# Learning a Nanobody Interface on YihX, One Replacement at a Time

The target is the alpha-D-glucose 1-phosphate phosphatase YihX.

Target sequence: MLYIFDLGNVIVDIDFNRVLGAWSDLTRIPLASLKKSFHMGEAFHQHERGEISDEAFAEALCHEMALPLSYEQFSHGWQAVFVALRPEVIAIMHKLREQGHRVVVLSNTNRLHTTFWPEEYPEIRDAADHIYLSQDLGMRKPEARIYQHVLQAEGFSPSDTVFFDDNADNIEGANQLGITSILVKDKTTIPDYFAKVLC

Starting nanobody, numbered sequentially along the chain: QVQLQESGGGVVGPGGSLRLACAFSGRTDGISLMAWFRQTPGEERDFVAAISRIGGNTSYGDFVEGRFTITRDNAKNTVNLQMNFLKPEDTADYYCAAIEYLESGGSRKYWGQGTQVTVSS

The two are predicted to dock like this:
Amino acid sequence: MLYIFDLGNVIVDIDFNRVLGAWSDLTRIPLASLKKSFHMGEAFHQHERGEISDEAFAEALCHEMALPLSYEQFSHGWQAVFVALRPEVIAIMHKLREQGHRVVVLSNTNRLHTTFWPEEYPEIRDAADHIYLSQDLGMRKPEARIYQHVLQAEGFSPSDTVFFDDNADNIEGANQLGITSILVKDKTTIPDYFAKVLC
Amino acid sequence: QVQLQESGGGVVGPGGSLRLACAFSGRTDGISLMAWFRQTPGEERDFVAAISRIGGNTSYGDFVEGRFTITRDNAKNTVNLQMNFLKPEDTADYYCAAIEYLESGGSRKYWGQGTQVTVSS
């Protein structure tokens, strides 16, 4: 079997309010004001596809939010998104590989995060056979081509694949290709799934 | 290079109003934000307000509490700070700033020389 895991709120807890909090501390702009002006628009999606640089993304977002940060302050705050690993998911990933299954990560992420989390969370790389990043591929979830790329690269059919993601749109995109896709609602979803199917 | 000159500072009583202006000239292509900062003796500069060069998006520091408004006047090539309901705590040197983001990943701030605002009882 091929098992595909999302990163954020599947393997590692993330919280963008921590990013906005860090920027609020640096600027003294109220957190509520930053929450109103922050949105995941086209620049965010372009950045996830690797279509714009980290610096161009930072400039676009700081311009949009009127956020008076240096790039260094922006990027430091951006990395505050990571909260904690889910150790039970890490353990399941290792067990699946011990049983002869292929285990990979598929993440919509960016270079600002990928310069940080591999050093902070080496457990993620140790648990996966491969890590697919939207930025490296030039495509993002839920585009059909990203799922098709992973299936082709790993040599599996959709019917021999299970996908875990916390985003309903990403789940629907994979389901339309015939991939068994599990919406991760909280940190019990994946443990409960494997308790029932006894991999 | 961009050049910045503040004006409109002065002495005012509590509850009064002042309007600061920042005239900018020279090379302005590449400037992303125009901003106001303030500084009291012995302290770091505090963010007051910013306005984006394109689209006119604004932000304000927490202590502003809705009392200040940043605007642009493209015809005069100025950025203005309307300051209402002034308090003694607003006493500071006020600095205009322009922020340029660099392709290399750095940023550059350009500063004016400052204008003093004094709110006296």

The structures and binding effects described here are all computed estimates, and only experiments could confirm them.

## 1. S52N/T58I

Both replacements fell in CDR2 of the starting design, which served as the first baseline. Ser52 packed against the target's His63, on a helix, while Thr58 only grazed Ala66 in the loop that follows. The changes put a larger amide at 52 and a greasy, branched side chain at 58.

The mutant was predicted to bind worse than the baseline, which stayed in place. Asn52 still packed on His63 and even added a side-chain hydrogen bond to that residue's backbone, while Ile58 touched Ala66 as lightly as threonine had. The contacts therefore do not explain the loss, and the two changes cannot be separated.

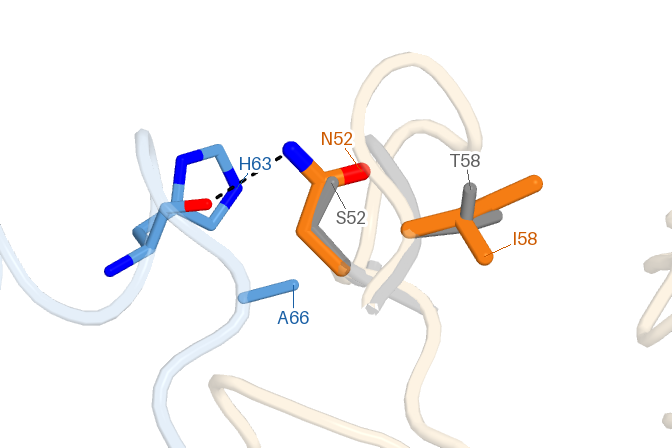
S52N and T58I beside the target's His63 and Ala66, with the old side chains in gray, the new ones in orange and the target's residues in blue. In every panel, a dashed line is a polar contact in that particular model; a bond that most other predictions lack is treated as absent in the text.

## 2. E103L

Glu103 sits in CDR3 and had no steady contact with the target. Leucine replaced its negative charge with a hydrophobic side chain of similar length.

This single change was predicted to weaken binding severely, and the baseline was kept. The model no longer settled on a trustworthy arrangement of the two proteins, so there are no new contacts to interpret. Since Glu103 made no steady contact to lose, its role may lie in the loop itself or in keeping a greasy group out of water, but the contacts cannot settle this.

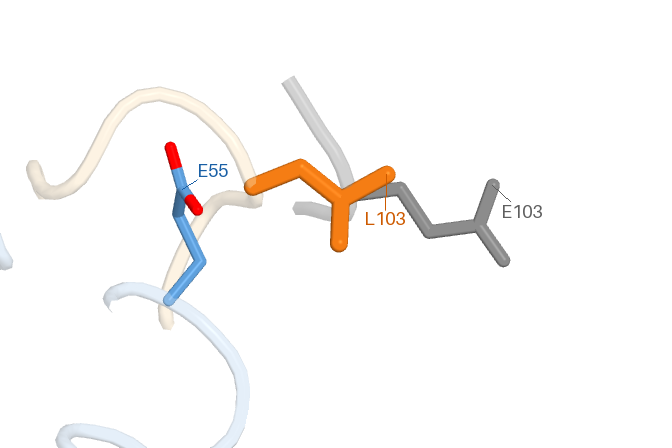
E103L laid onto the earlier design's pose, near the target's Glu55.

## 3. L102F

Next door in CDR3, Leu102 made only a slight contact with the target's helical Glu55. Phenylalanine kept the position hydrophobic but made it bulkier and aromatic.

Predicted binding was essentially unchanged, so the baseline stayed as it was. Phe102 made the same marginal contact with Glu55. The likely reason is simple: a side chain at the edge of the interface has little to gain from extra size.

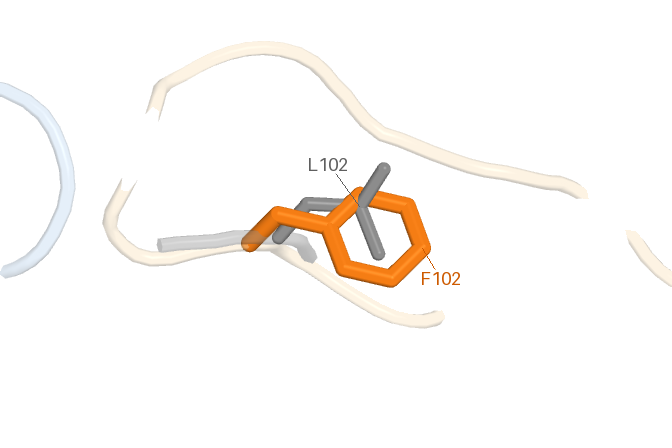
L102F in CDR3, where no target residue lies close enough to be drawn.

## 4. S52L/I99M

This mutant returned to Ser52, which packed on His63, and paired it with Ile99 in CDR3, which packed on the target's Pro68. Leucine brought a larger, nonpolar side chain to 52; methionine kept 99 hydrophobic but made it more flexible.

The pair was predicted to bind far worse, and neither change was kept. No reliable pose emerged, so the fate of the His63 and Pro68 contacts is unknown. Bulk at 52 is a plausible cause, but I99M was never tried alone and may share the blame.

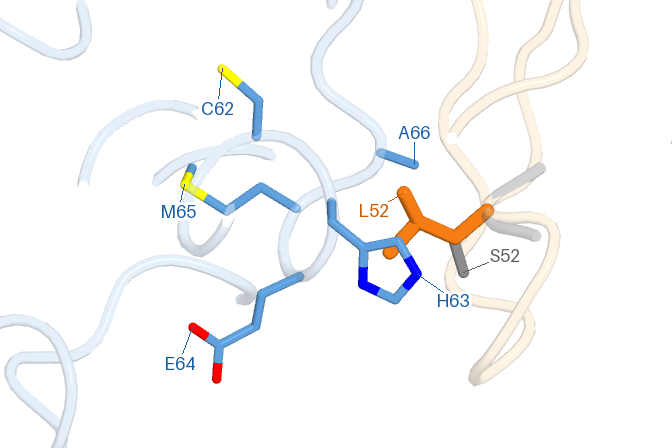
S52L laid onto the earlier design's pose, around the target's His63, Glu64 and Ala66.

## 5. L33I/Y101F

Leu33, in CDR1, packed on the target's Ala66 and Leu67. Tyr101, in CDR3, packed on the helical residues Glu59 and Cys62, and its side chain hydrogen-bonded to the backbone of Leu69. Isoleucine changed the shape of the first side chain, while phenylalanine removed the hydroxyl of the second but kept its ring.

The mutant was predicted to bind better, and both replacements were carried into a new baseline. Ile33 kept its packing on Ala66 but not on Leu67. Phe101 gave up the hydrogen bond and packed more widely, against Ala58, Glu59, Cys62 and Tyr71. A purely hydrophobic ring probably suits this partly greasy surface, although the gain belongs to the pair and cannot be assigned to either change.

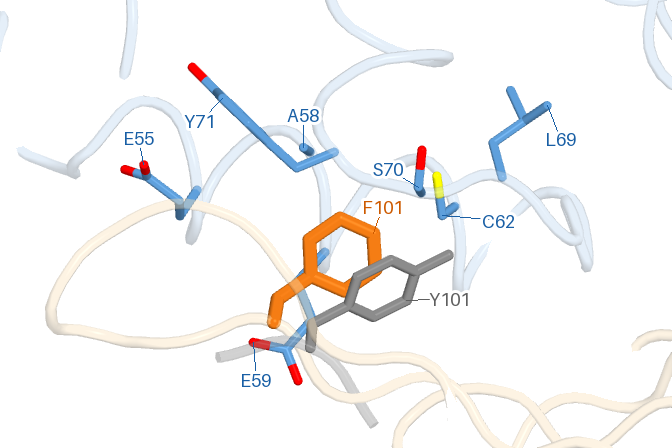
Y101F among the target's Ala58, Glu59, Cys62, Leu69 and Tyr71.

## 6. T58S/G106D

Thr58 still only skimmed Ala66. Gly106, in CDR3, made a backbone hydrogen bond to the target's Glu55. Serine trimmed the first side chain, and aspartate placed a negative charge where there had been no side chain at all.

Binding was predicted to be much weaker, so the baseline held. Ser58 behaved like threonine, but Asp106 lost the bond to Glu55. Nearby, Ser32 lost its packing on Glu59, and Ser107 lost both its packing on Tyr71 and its side-chain hydrogen bond to that residue's backbone. An acid facing Glu55 would likely be repelled, though T58S was not tested separately.

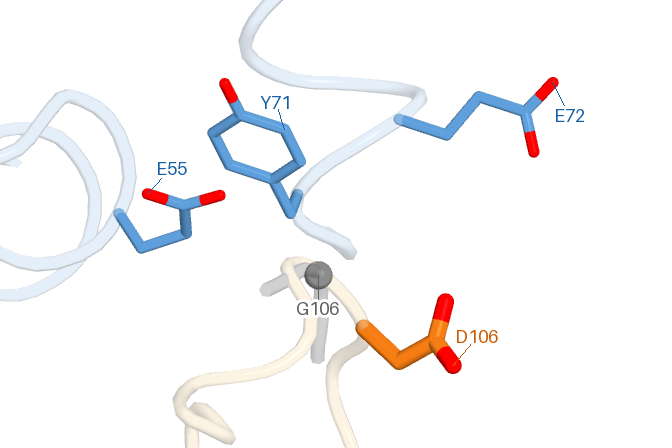
G106D near the target's Glu55 and Tyr71.

## 7. A50Q/T58G

Two CDR2 positions changed together. Ala50 lightly touched the target's Ala66 and Pro68, and Thr58 lightly touched Ala66. Glutamine made position 50 longer and polar, while glycine stripped 58 of its side chain.

The mutant was predicted to bind far worse and was set aside. With no dependable pose, its contacts cannot be described. A long polar group at 50 may fit poorly beside alanine and proline, but this pair alone cannot show which change did the harm.

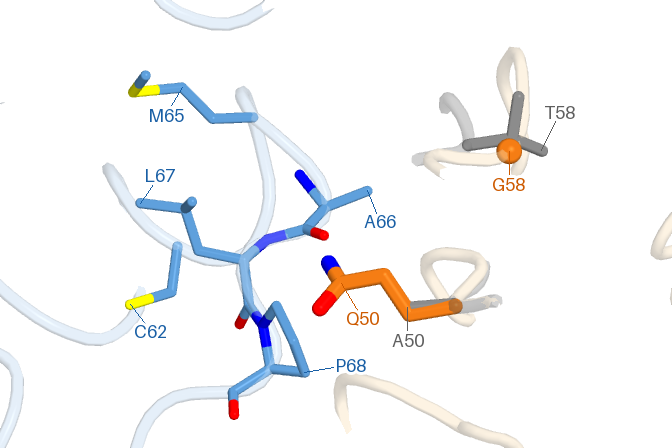
A50Q and T58G laid onto the earlier design's pose, near the target's Ala66, Leu67 and Pro68.

## 8. R53Q

Arg53, also in CDR2, made only glancing contact with His63. Glutamine removed its positive charge but kept a fairly long polar side chain.

No meaningful change in binding was predicted, and the baseline kept its arginine. Gln53 touched His63 just as lightly. The charge was probably doing little here, as no target acid was among its contacts.

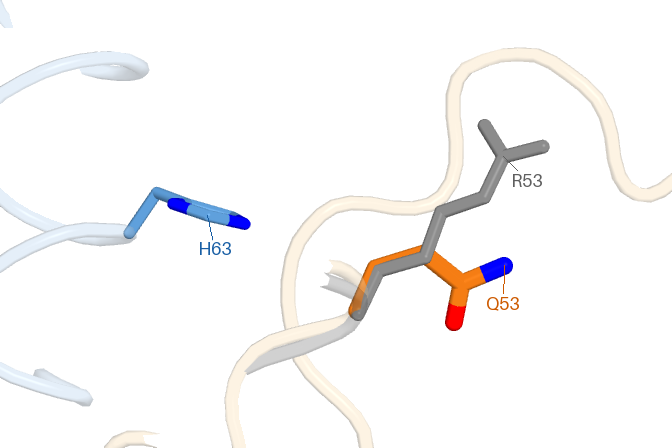
R53Q beside the target's His63.

## 9. G30I/S52Y

Gly30, in CDR1, came lightly against Glu59, and Ser52 packed on His63. Isoleucine added a bulky hydrophobic group at 30, and tyrosine a large aromatic one at 52.

This double mutant was predicted to weaken binding drastically, so neither residue was adopted. The modelled complex was too uncertain to yield contacts. Both replacements add considerable bulk where the baseline had little, and crowding is a reasonable suspicion at either site.

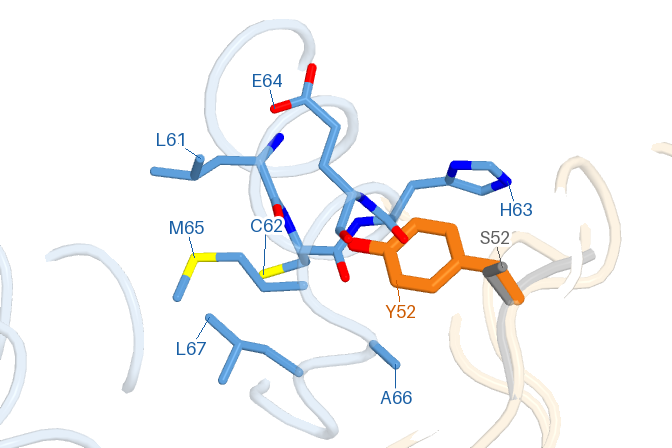
S52Y laid onto the earlier design's pose, around the target's His63, Glu64 and Ala66.

## 10. A50E

Ala50, which grazed Ala66 and Pro68, was now changed by itself. Glutamate is about as long as glutamine but carries a negative charge.

The mutant was predicted to bind far worse, leaving the baseline untouched. Again there was no convincing pose. Because this change stood alone, the predicted loss can be pinned to position 50, where a long polar or charged side chain probably suits the small, nonpolar surroundings badly.

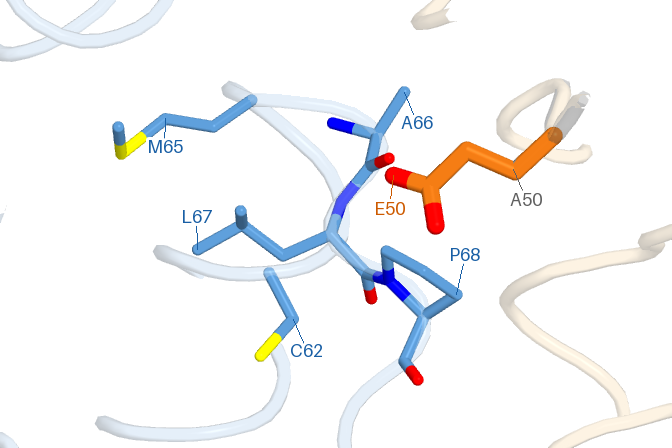
A50E laid onto the earlier design's pose, near the target's Ala66, Leu67 and Pro68.

## 11. R108A

Arg108, near the end of CDR3, had no steady contact with the target. Alanine removed both its length and its positive charge.

The replacement was predicted to strengthen binding, and Ala108 joined Ile33 and Phe101 in the baseline. Like the arginine, Ala108 made no steady contact, so the interface does not reveal where the improvement came from.

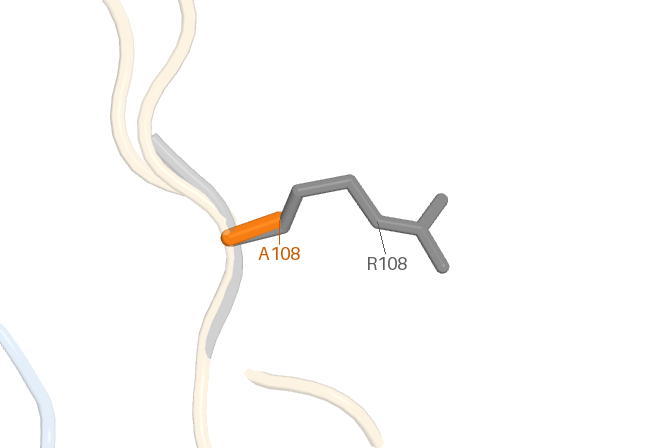
R108A in CDR3, with no target residue close enough to be drawn.

## 12. F101T

Phe101 packed on Ala58, Glu59, Cys62 and Tyr71 of the target. Threonine replaced its aromatic ring with a small, partly polar side chain.

The mutant was predicted to bind worse, and phenylalanine was retained. Thr101 packed only on Glu59. Other contacts went too: the hydrogen bond from Asn57's side chain to His63's backbone, Gly106's backbone bond to Glu55, and Ser107's packing on Tyr71. Threonine is probably too small to fill the space the ring had occupied.

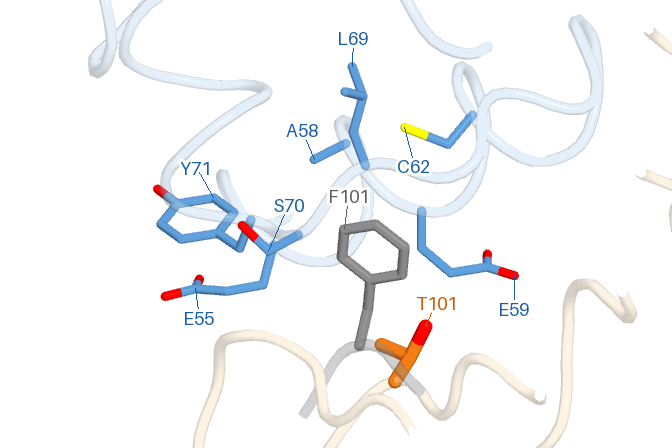
F101T among the target's Ala58, Glu59, Cys62 and Tyr71.

## 13. I54E

Ile54, in CDR2, met His63 through a backbone hydrogen bond. Glutamate exchanged its hydrophobic side chain for an acidic one.

Predicted binding came out about level, and the baseline kept isoleucine. Glu54 formed a side-chain hydrogen bond to His63 in place of the backbone one, while Asn57 lost its hydrogen bond to the backbone of Glu64. The new bond may roughly have offset what was lost.

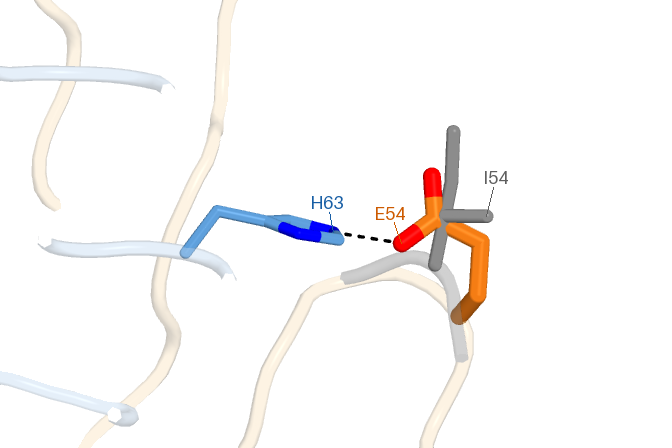
I54E beside the target's His63.

## 14. S52V/G105R

Ser52 packed on His63, and Gly105, in CDR3, lightly touched Glu55. Valine made 52 hydrophobic and branched, while arginine gave 105 a long, positively charged side chain.

The pair was predicted to bind worse and was not carried forward. Val52 packed on both His63 and Ala66, and Ala50 gained packing on Pro68. Against that, Ile33 lost its packing on Ala66, Asn57 on Glu64 and Asp62 on Arg28. Arg105 remained only marginally in contact with Glu55, so its charge apparently found no firm partner. The local gains may have cost more elsewhere, but the two changes were not separated.

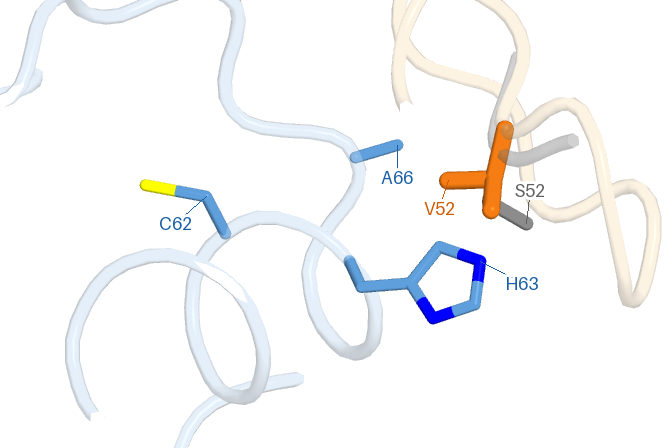
S52V near the target's Cys62, His63 and Ala66.

## 15. S52E

Here Ser52, packed on His63, was replaced alone. Glutamate is both larger and negatively charged.

It was predicted to bind far worse, and serine stayed. No usable pose remained from which to read contacts. This isolates a harmful change at 52; the added size, the charge or both could be responsible.

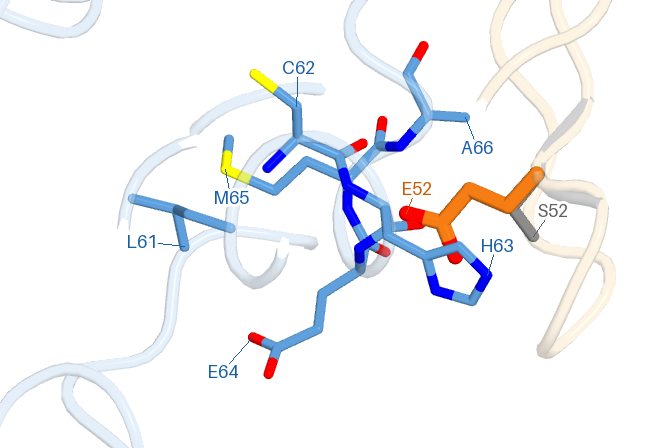
S52E laid onto the earlier design's pose, around the target's His63, Glu64 and Ala66.

## 16. S59F/K109H

Ser59, in CDR2, packed on the target's Ile29 and Ala66, and its side chain hydrogen-bonded to Ala66's backbone. Lys109, late in CDR3, brushed Pro68. Phenylalanine brought a large ring to 59, and histidine a shorter, less basic side chain to 109.

Much weaker binding was predicted, and both original residues were kept. The pose was too unsure to show new contacts. Phenylalanine cannot make serine's side-chain hydrogen bond, which probably hurt, though K109H could have contributed.

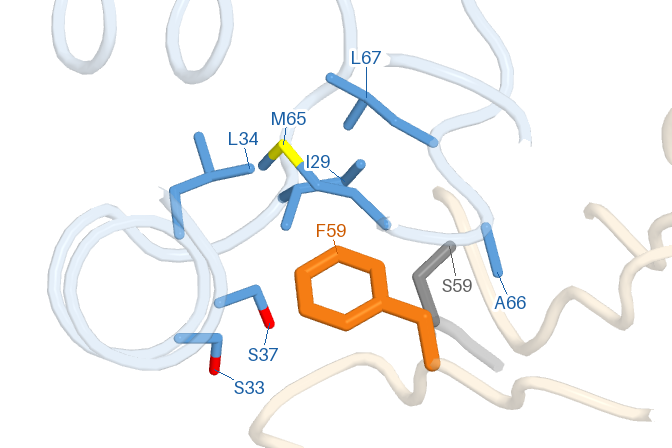
S59F near the target's Ile29, Ala66 and Leu67.

## 17. G30S/K109R

Gly30 lightly touched Glu59, and Lys109 lightly touched Pro68. Serine added a small polar group at 30; arginine preserved the positive charge at 109.

The mutant was predicted to bind about as well as the baseline, which was left unchanged. Ser30 made the same faint contact, while Arg109 gained a side-chain hydrogen bond to Pro68's backbone. That extra bond brought no visible overall benefit, perhaps because it formed at the margin of the interface.

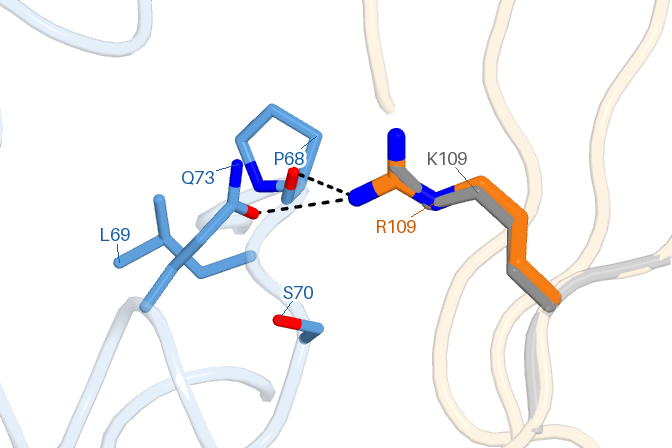
K109R near the target's Pro68, Leu69 and Ser70.

## The final design

The best design carried L33I, Y101F and R108A, and was predicted to bind far better than the starting nanobody. Its modelled interface is held with only moderate confidence.

Final nanobody: QVQLQESGGGVVGPGGSLRLACAFSGRTDGISIMAWFRQTPGEERDFVAAISRIGGNTSYGDFVEGRFTITRDNAKNTVNLQMNFLKPEDTADYYCAAIEFLESGGSAKYWGQGTQVTVSS

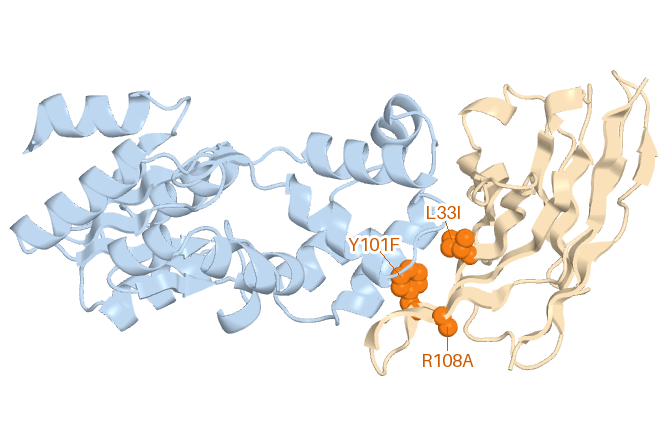
The whole final complex, with the target in pale blue, the binder in pale orange and the side chains that differ from the start as orange spheres.

## What this target wants from a binder

The predictions favor a hydrophobic, aromatic residue at binder position 101, facing Ala58, Glu59, Cys62 and Tyr71. Phenylalanine did well there alongside L33I, and threonine alone did worse. Isoleucine at 33 suits the neighboring Cys62 and Ala66, but its own contribution remains untested.

In CDR2, they favor keeping residues small: alanine at 50 and serine at 52. Glutamate was strongly unfavorable at either position on its own, and every other replacement tried there also lost, though always in company. Serine at 59 looks worth keeping for its packing and its hydrogen bond to Ala66, with the caution that its only replacement came with another change.

Gly106 offers a backbone bond to Glu55, and an acid there is best avoided, although that evidence also comes from a pair. Asp62, which forms a salt bridge with Arg28, Asn57, which bonds to the backbones of His63 and Glu64, and Phe47, which packs on Thr27, Ile29 and Pro68, appear to support the interface but were never replaced.

Positions 53, 54 and 102 tolerated the single changes tried. Finally, distance from the target does not make a residue neutral: the predictions favor keeping Glu103 over leucine and alanine over arginine at 108, for reasons the contacts do not show.